A methionine on one strand of the target lies within reach of both a helix and a strand of the binder. The target is a TFIIS-type domain-containing protein from a Candidatus Aenigmatarchaeota archaeon, and the binder is a 65-residue minibinder. All structures and outcomes here are computed predictions, and none has been tested at the bench.

Target sequence: MTLEYITMREMENSKGEVKGRIRIMKTKEETSAMVDITCPECGYNEKRREEWREPFVTGLKMKQAFFLKCSKCAYSVKMLKLKKEAAKKAKAAKK

Starting binder sequence: QLPSFSEVVELIAERLVRENGSVTIQIKSSKPNRWEFDVDLDSGESYRYYIDRKDDYYIIYVKPN

Modelled complex:
Amino acid sequence: MTLEYITMREMENSKGEVKGRIRIMKTKEETSAMVDITCPECGYNEKRREEWREPFVTGLKMKQAFFLKCSKCAYSVKMLKLKKEAAKKAKAAKK
Amino acid sequence: QLPSFSEVVELIAERLVRENGSVTIQIKSSKPNRWEFDVDLDSGESYRYYIDRKDDYYIIYVKPN
Repeated sequence: MTLEYITMREMENSKGEVKGRIRIMKTKEETSAMVDITCPECGYNEKRREEWREPFVTGLKMKQAFFLKCSKCAYSVKMLKLKKEAAKKAKAAKK
Repeated sequence: QLPSFSEVVELIAERLVRENGSVTIQIKSSKPNRWEFDVDLDSGESYRYYIDRKDDYYIIYVKPN
């Protein structure tokens, strides 16, 4: 199996505590990615496959994001590309 | 016994997320004895990693993008 892409991010809950983590791993040969999620709100951990298409992968050809929901509680997240996250952080820091 | 290229990349990813809170890796080249991949962090830092396979060890080096 040929690894193609990994992204991993620590996730904060609504209290600002780093209690969650998401890992997405895609191989070239498979049409789905492996997603390992630990929910920052409720702590539920699950490994599941997500098809590499909407609703999980969304956006235009060069502007992709990932949508994920917790299987146990109401938590959901839109994960932007890290370059876009870095820009958001820089913009917030100007205040 | 040497780990696979994929296993080495996964170990690097695990270290980077622990150190930085985030990591994205995109494989750019996967030749039999040489892998290249890009690393992006939420700080805006970006690097090109190179893994060269020798007989019984890997050489890993890093350049900023």

The methionine is target M8. The binder's first strand pairs with the target's through backbone hydrogen bonds from V23, I25 and I27 to target M8, I6 and E4. The binder's helix lies over target L3, I6, M8 and M25, and a target helix carrying L82 and K89 flanks the site. Each mutant is compared with the parent sequence, the best design up to that point. All replacements are in the binder.

V62I is computed to be neutral. Position 62, on the fourth strand, makes no steady target contact as valine or isoleucine, so the extra carbon has little to offer the interface. The parent sequence stays.

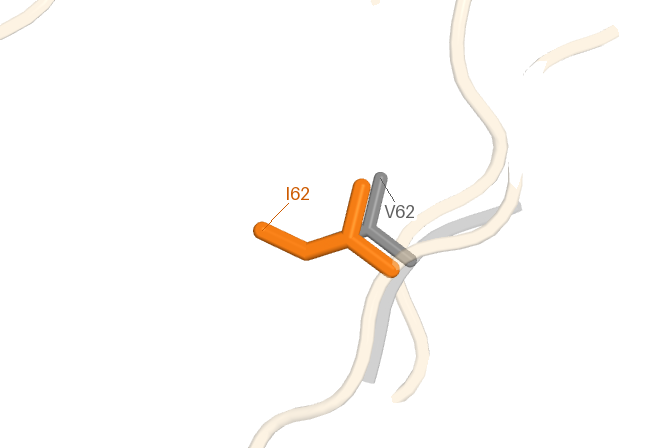
V62I, with no target residue near enough to draw; in the close-ups the old side chain is gray, the new one orange and target residues blue. Each close-up shows one of several predicted models, with close polar atoms joined by dashes; the text goes by what most predictions agree on, which may be fewer bonds.

V9A+V23I is strongly disfavored by the calculation and is dropped. In the helix, V9 rests against target L3, which the shorter alanine hardly reaches. On the first strand, I23 keeps the backbone hydrogen bonds to target T7 and M8 but loses the valine's packing against M8. Both nonpolar contacts suffer, and the cost cannot be assigned to either replacement alone.

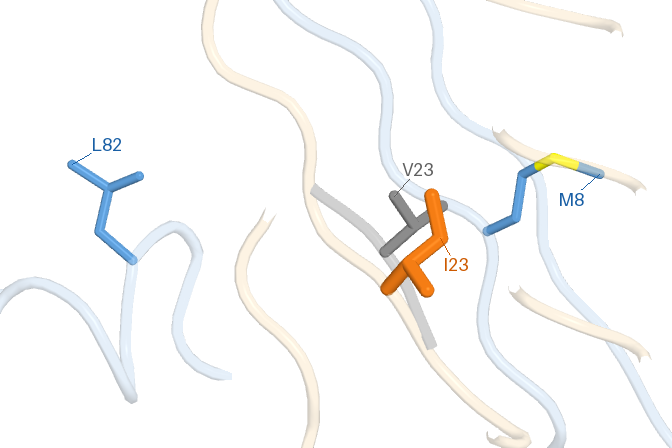
V23I with target M8 and L82.

I27L+L41V is computed to be unfavorable. Leucine at 27 keeps the backbone pairing with target E4, but exchanges contact with target L3 for K28. Binder S6 and W35 also lose L3. Position 41, on the second strand, only grazes target L82 before and after. Looser packing around L3 is a plausible cause, though the replacements are not separated, and neither is kept.

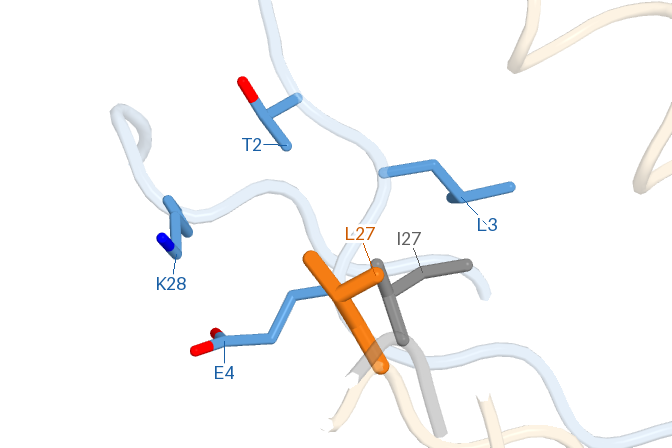
I27L with target T2, L3, E4 and K28.

The calculation strongly disfavors G21D. This loop residue, just before the first strand, forms a backbone hydrogen bond with target E10. Aspartate preserves the bond but brings a negative charge close to that glutamate, while binder S22 and T24 lose contact with target L82. Charge repulsion is a likely contributor, and glycine stays.

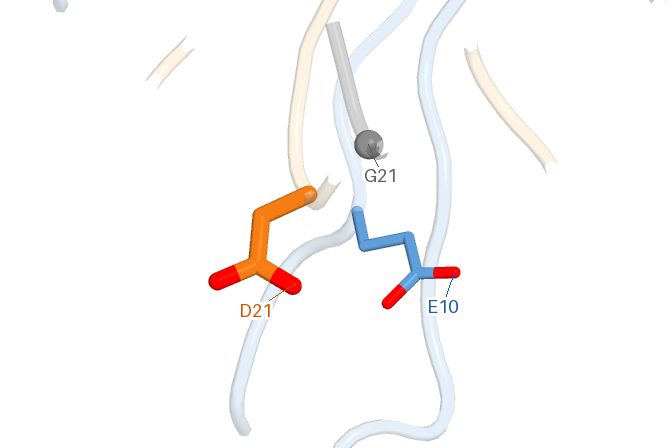
G21D with target E10.

V17P is computed to be highly unfavorable and is discarded. V17 sits late in the helix and touches target M8. With proline there, the binder cannot be placed on the target with confidence, so its contacts cannot be read. Proline lacks the backbone NH that a helix needs and may distort this one.

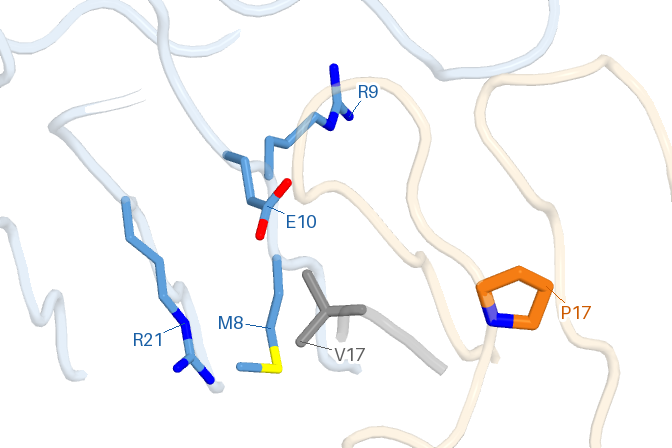
V17P laid onto the parent's pose, with target M8, R9, E10 and R21.

V17M+S22R is also disfavored by a wide margin. Methionine at 17 retains target M8 and extends to R9. At the start of the first strand, arginine keeps the serine's contact with target L82 but puts a positive charge beside target R9. That repulsion could explain the result, although an effect of the methionine cannot be excluded. The parent sequence is unchanged.

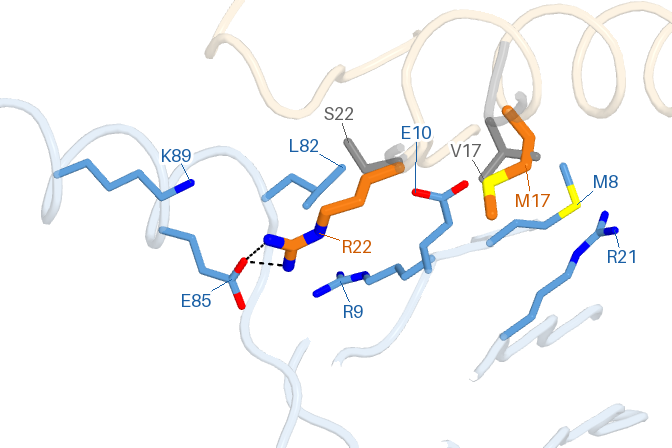
V17M+S22R with target M8, R9, E10 and L82 among the residues drawn.

For G21S+T24V, the calculation returns an unfavorable result. Serine at 21 keeps the backbone bond to target E10 and adds some packing there. T24, in the middle of the first strand, touches target Y5, T7 and L82 and hydrogen bonds to T7. Valine is similar in shape but has no hydroxyl, so the bond disappears, leaving contacts with target Y5 and K83. Position 24 may need a polar group, though the serine could share the blame. Neither replacement is retained.

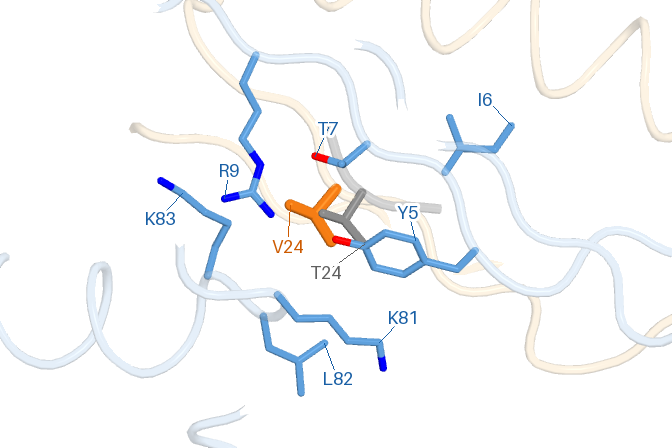
T24V with target Y5, T7, R9, L82 and K83 among the residues drawn.

V9T is disfavored by the calculation and is set aside. Threonine still contacts target L3, but it has a hydroxyl where valine has a methyl, probably a poorer match for a leucine. The salt bridge from binder E14 to target R21 is also lost. Together with the earlier alanine mutant, this suggests that position 9 needs a nonpolar side chain large enough to reach L3.

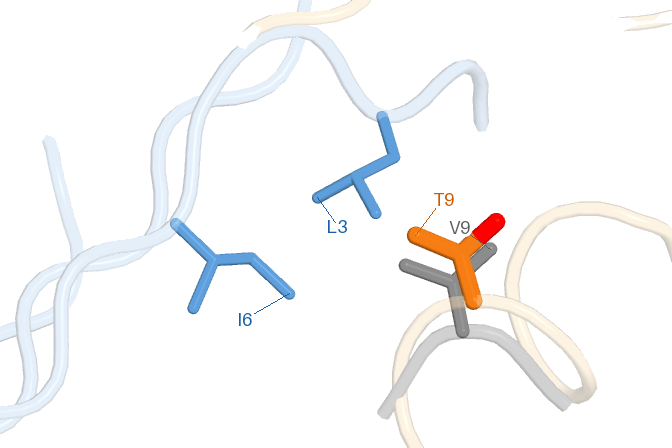
V9T with target L3 and I6.

E14H+G21P comes out about level with the parent sequence, which stays. In the helix, E14 touches target M8 and forms a salt bridge with target R21, whereas histidine makes no steady contact. Proline at 21 keeps the backbone bond to target E10 and lies against that residue. Unless the two effects cancel, the E14 contacts are dispensable and position 21 need not be glycine. That would fit charge being the trouble with G21D.

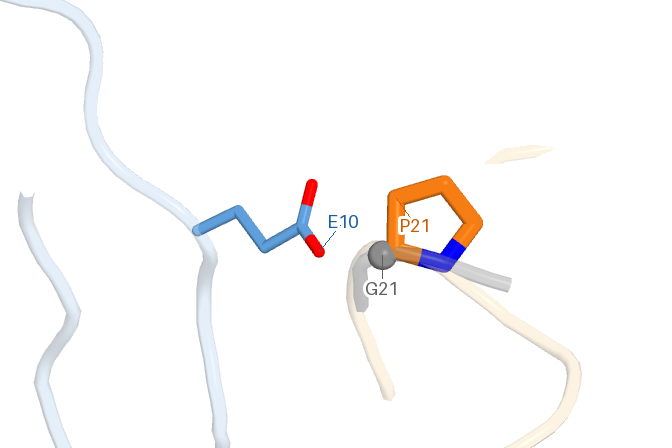
G21P with target E10.

E10I+L11M is computed to be favorable. In the helix, binder E10 forms a salt bridge with target R23 and lies against target M25. Isoleucine gives up the bridge and keeps the M25 contact, and a nonpolar side chain may suit that methionine better than a carboxylate does. Nearby, binder S6 now hydrogen bonds to the backbone of target M1 and L3. Position 11 has no steady target contact as either residue, so I10 is the more obvious explanation, but it is not tested alone. Both replacements enter the new parent sequence.

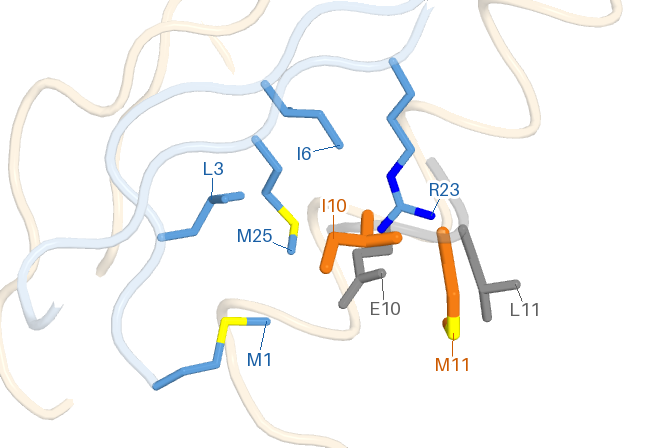
E10I+L11M with target M1, L3, I6, R23 and M25.

V17I+I27K makes little computed difference and is not adopted. Isoleucine at 17 touches target M8 as valine does. Lysine at 27 keeps the backbone pairing and packing with target E4 and adds a salt bridge to it. Meanwhile, binder V23 loses its packing against target M8, and binder D42 loses a salt bridge that it makes with target K83 in this parent. Gains and losses may offset each other.

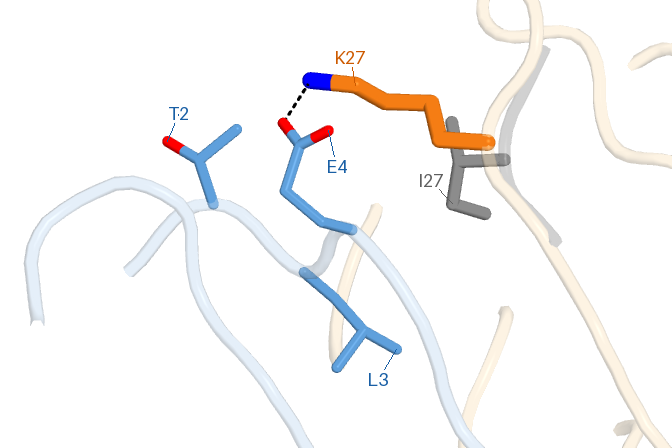
I27K with target T2, L3 and E4.

The calculation disfavors I27M, so isoleucine stays. Methionine preserves the interactions with target E4 and reaches target L3, which I27 does not do in the current parent. The contacts therefore do not explain the result. Isoleucine's branched side chain may support the strand better, but the tolerated lysine is unbranched, so branching cannot be the whole answer.

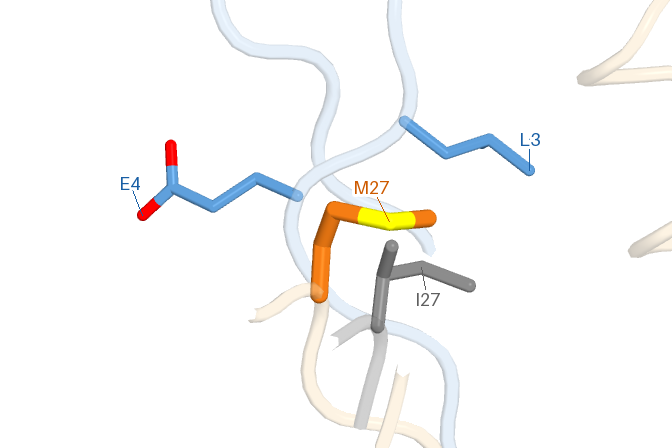
I27M with target L3 and E4.

V17R is computed to be neither favorable nor unfavorable, and valine is retained. Arginine still contacts target M8, presumably through the nonpolar part of its side chain. Binder S22 and T24 gain contact with target L82, while binder D40 and D42 lose target K84 and K83. Position 17 evidently accepts quite different side chains, which points to a backbone problem with proline and casts more suspicion on S22R in the V17M+S22R mutant.

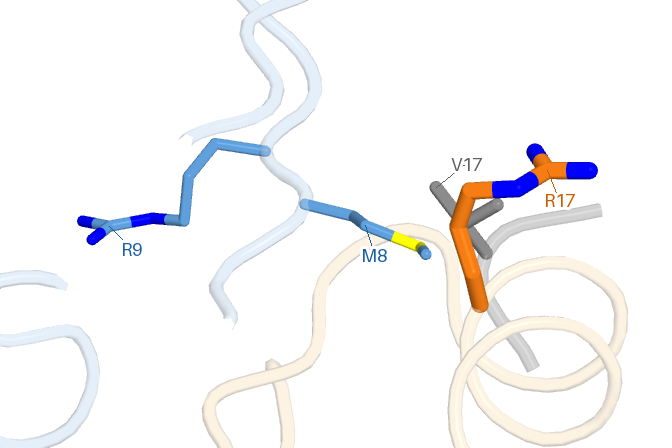
V17R with target M8 and R9.

T24D is favored by the calculation and joins the parent sequence. Threonine here contacts target Y5 and T7 and hydrogen bonds to T7. Aspartate keeps that bond, adds hydrogen bonds to target Y5 and the backbone of L82, and forms a salt bridge with target R9. It also packs against Y5 and L82. A short, negative side chain appears well matched to this cluster of hydrogen bond donors beside an arginine. As the only replacement in the mutant, it accounts for the gain.

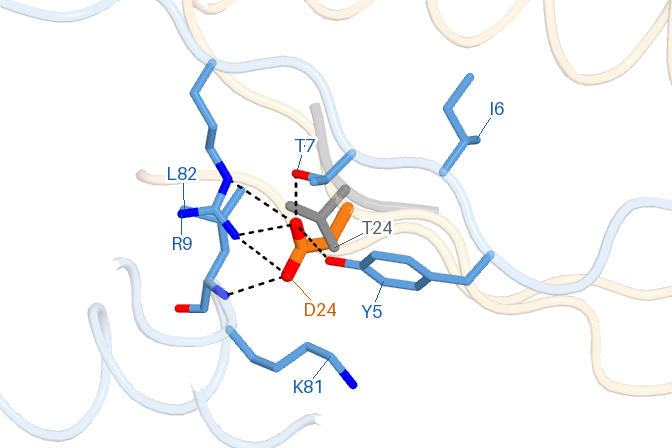
T24D with target Y5, T7, R9 and L82 among the residues drawn.

D42K leaves the computed standing essentially unchanged. The loop aspartate forms a salt bridge with target K89, while lysine loses it and only brushes target L82. Since even a charge reversal is tolerated, this bridge probably contributes little, as is common for exposed ion pairs. The parent sequence keeps D42.

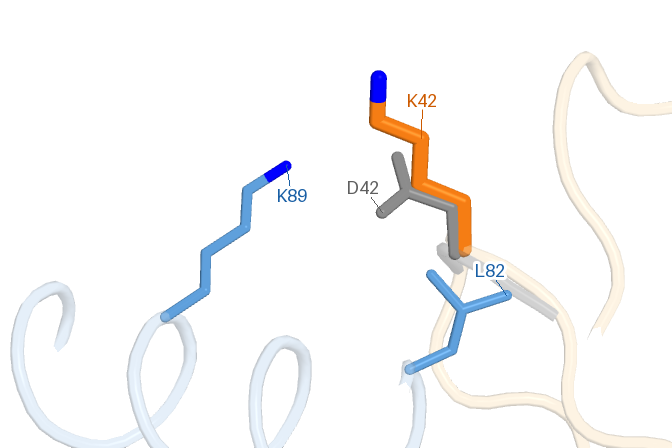
D42K with target L82 and K89.

D24K is computed to be strongly unfavorable and is dropped. The aspartate's hydrogen bonds and its salt bridge with target R9 all disappear, and lysine makes only glancing contact with target Y5, I6, T7 and L80. Binder A13 also loses target M8, and binder S22 loses target L82. A long, positive side chain cannot accept those hydrogen bonds and is probably repelled by R9. New salt bridges from binder E14 to target R21 and R23 do not make up for it.

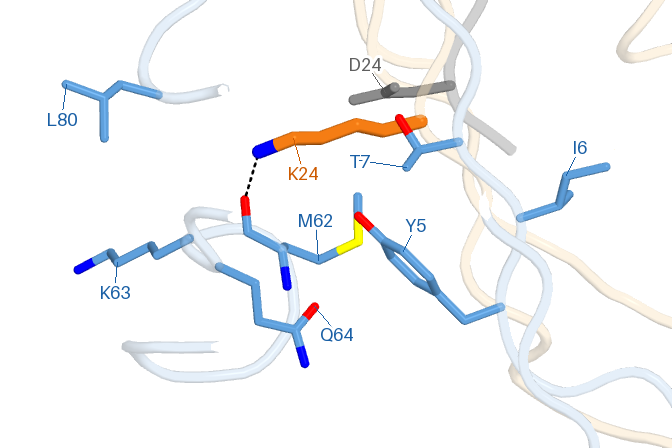
D24K with target Y5, I6, T7 and L80 among the residues drawn.

The best design overall carries E10I+L11M+T24D. The calculation favors it over the starting binder and predicts its interface with confidence.

Final binder sequence: QLPSFSEVVIMIAERLVRENGSVDIQIKSSKPNRWEFDVDLDSGESYRYYIDRKDDYYIIYVKPN

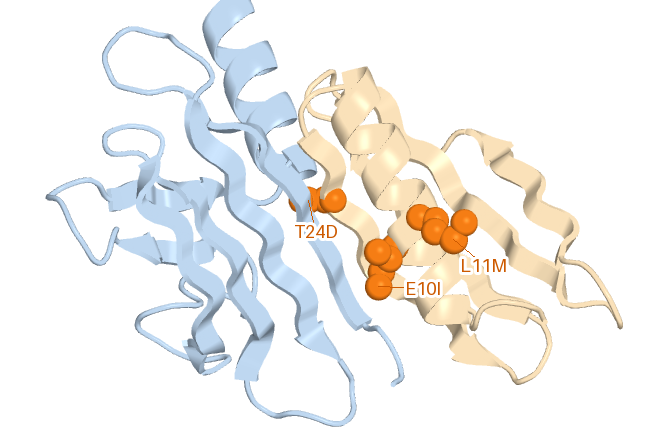
The final complex, with the target pale blue, the binder pale orange and the side chains that differ from the start as orange spheres.

Against this target, the predictions favor a binder strand that pairs with target E4, I6 and M8, backed by an intact helix covering target L3, M8 and M25. The clearest side chain preference is aspartate at binder position 24, facing target Y5, T7, R9 and the L82 backbone. Position 9 does best with valine against target L3. Isoleucine at 10 appears to suit target M25, although it is seen only together with L11M. Valine at 23 and isoleucine at 27 are worth keeping, since no alternative tried improves on them. Position 17 tolerates varied side chains over target M8, and the salt bridges from positions 14 and 42 seem optional.

The predictions argue against proline at 17, a smaller or polar residue at 9, and methionine at 27. They also disfavor like charges along the paired strand and its adjoining loop: a negative side chain at 21 beside target E10, and a positive one at 24, or probably 22, near target R9.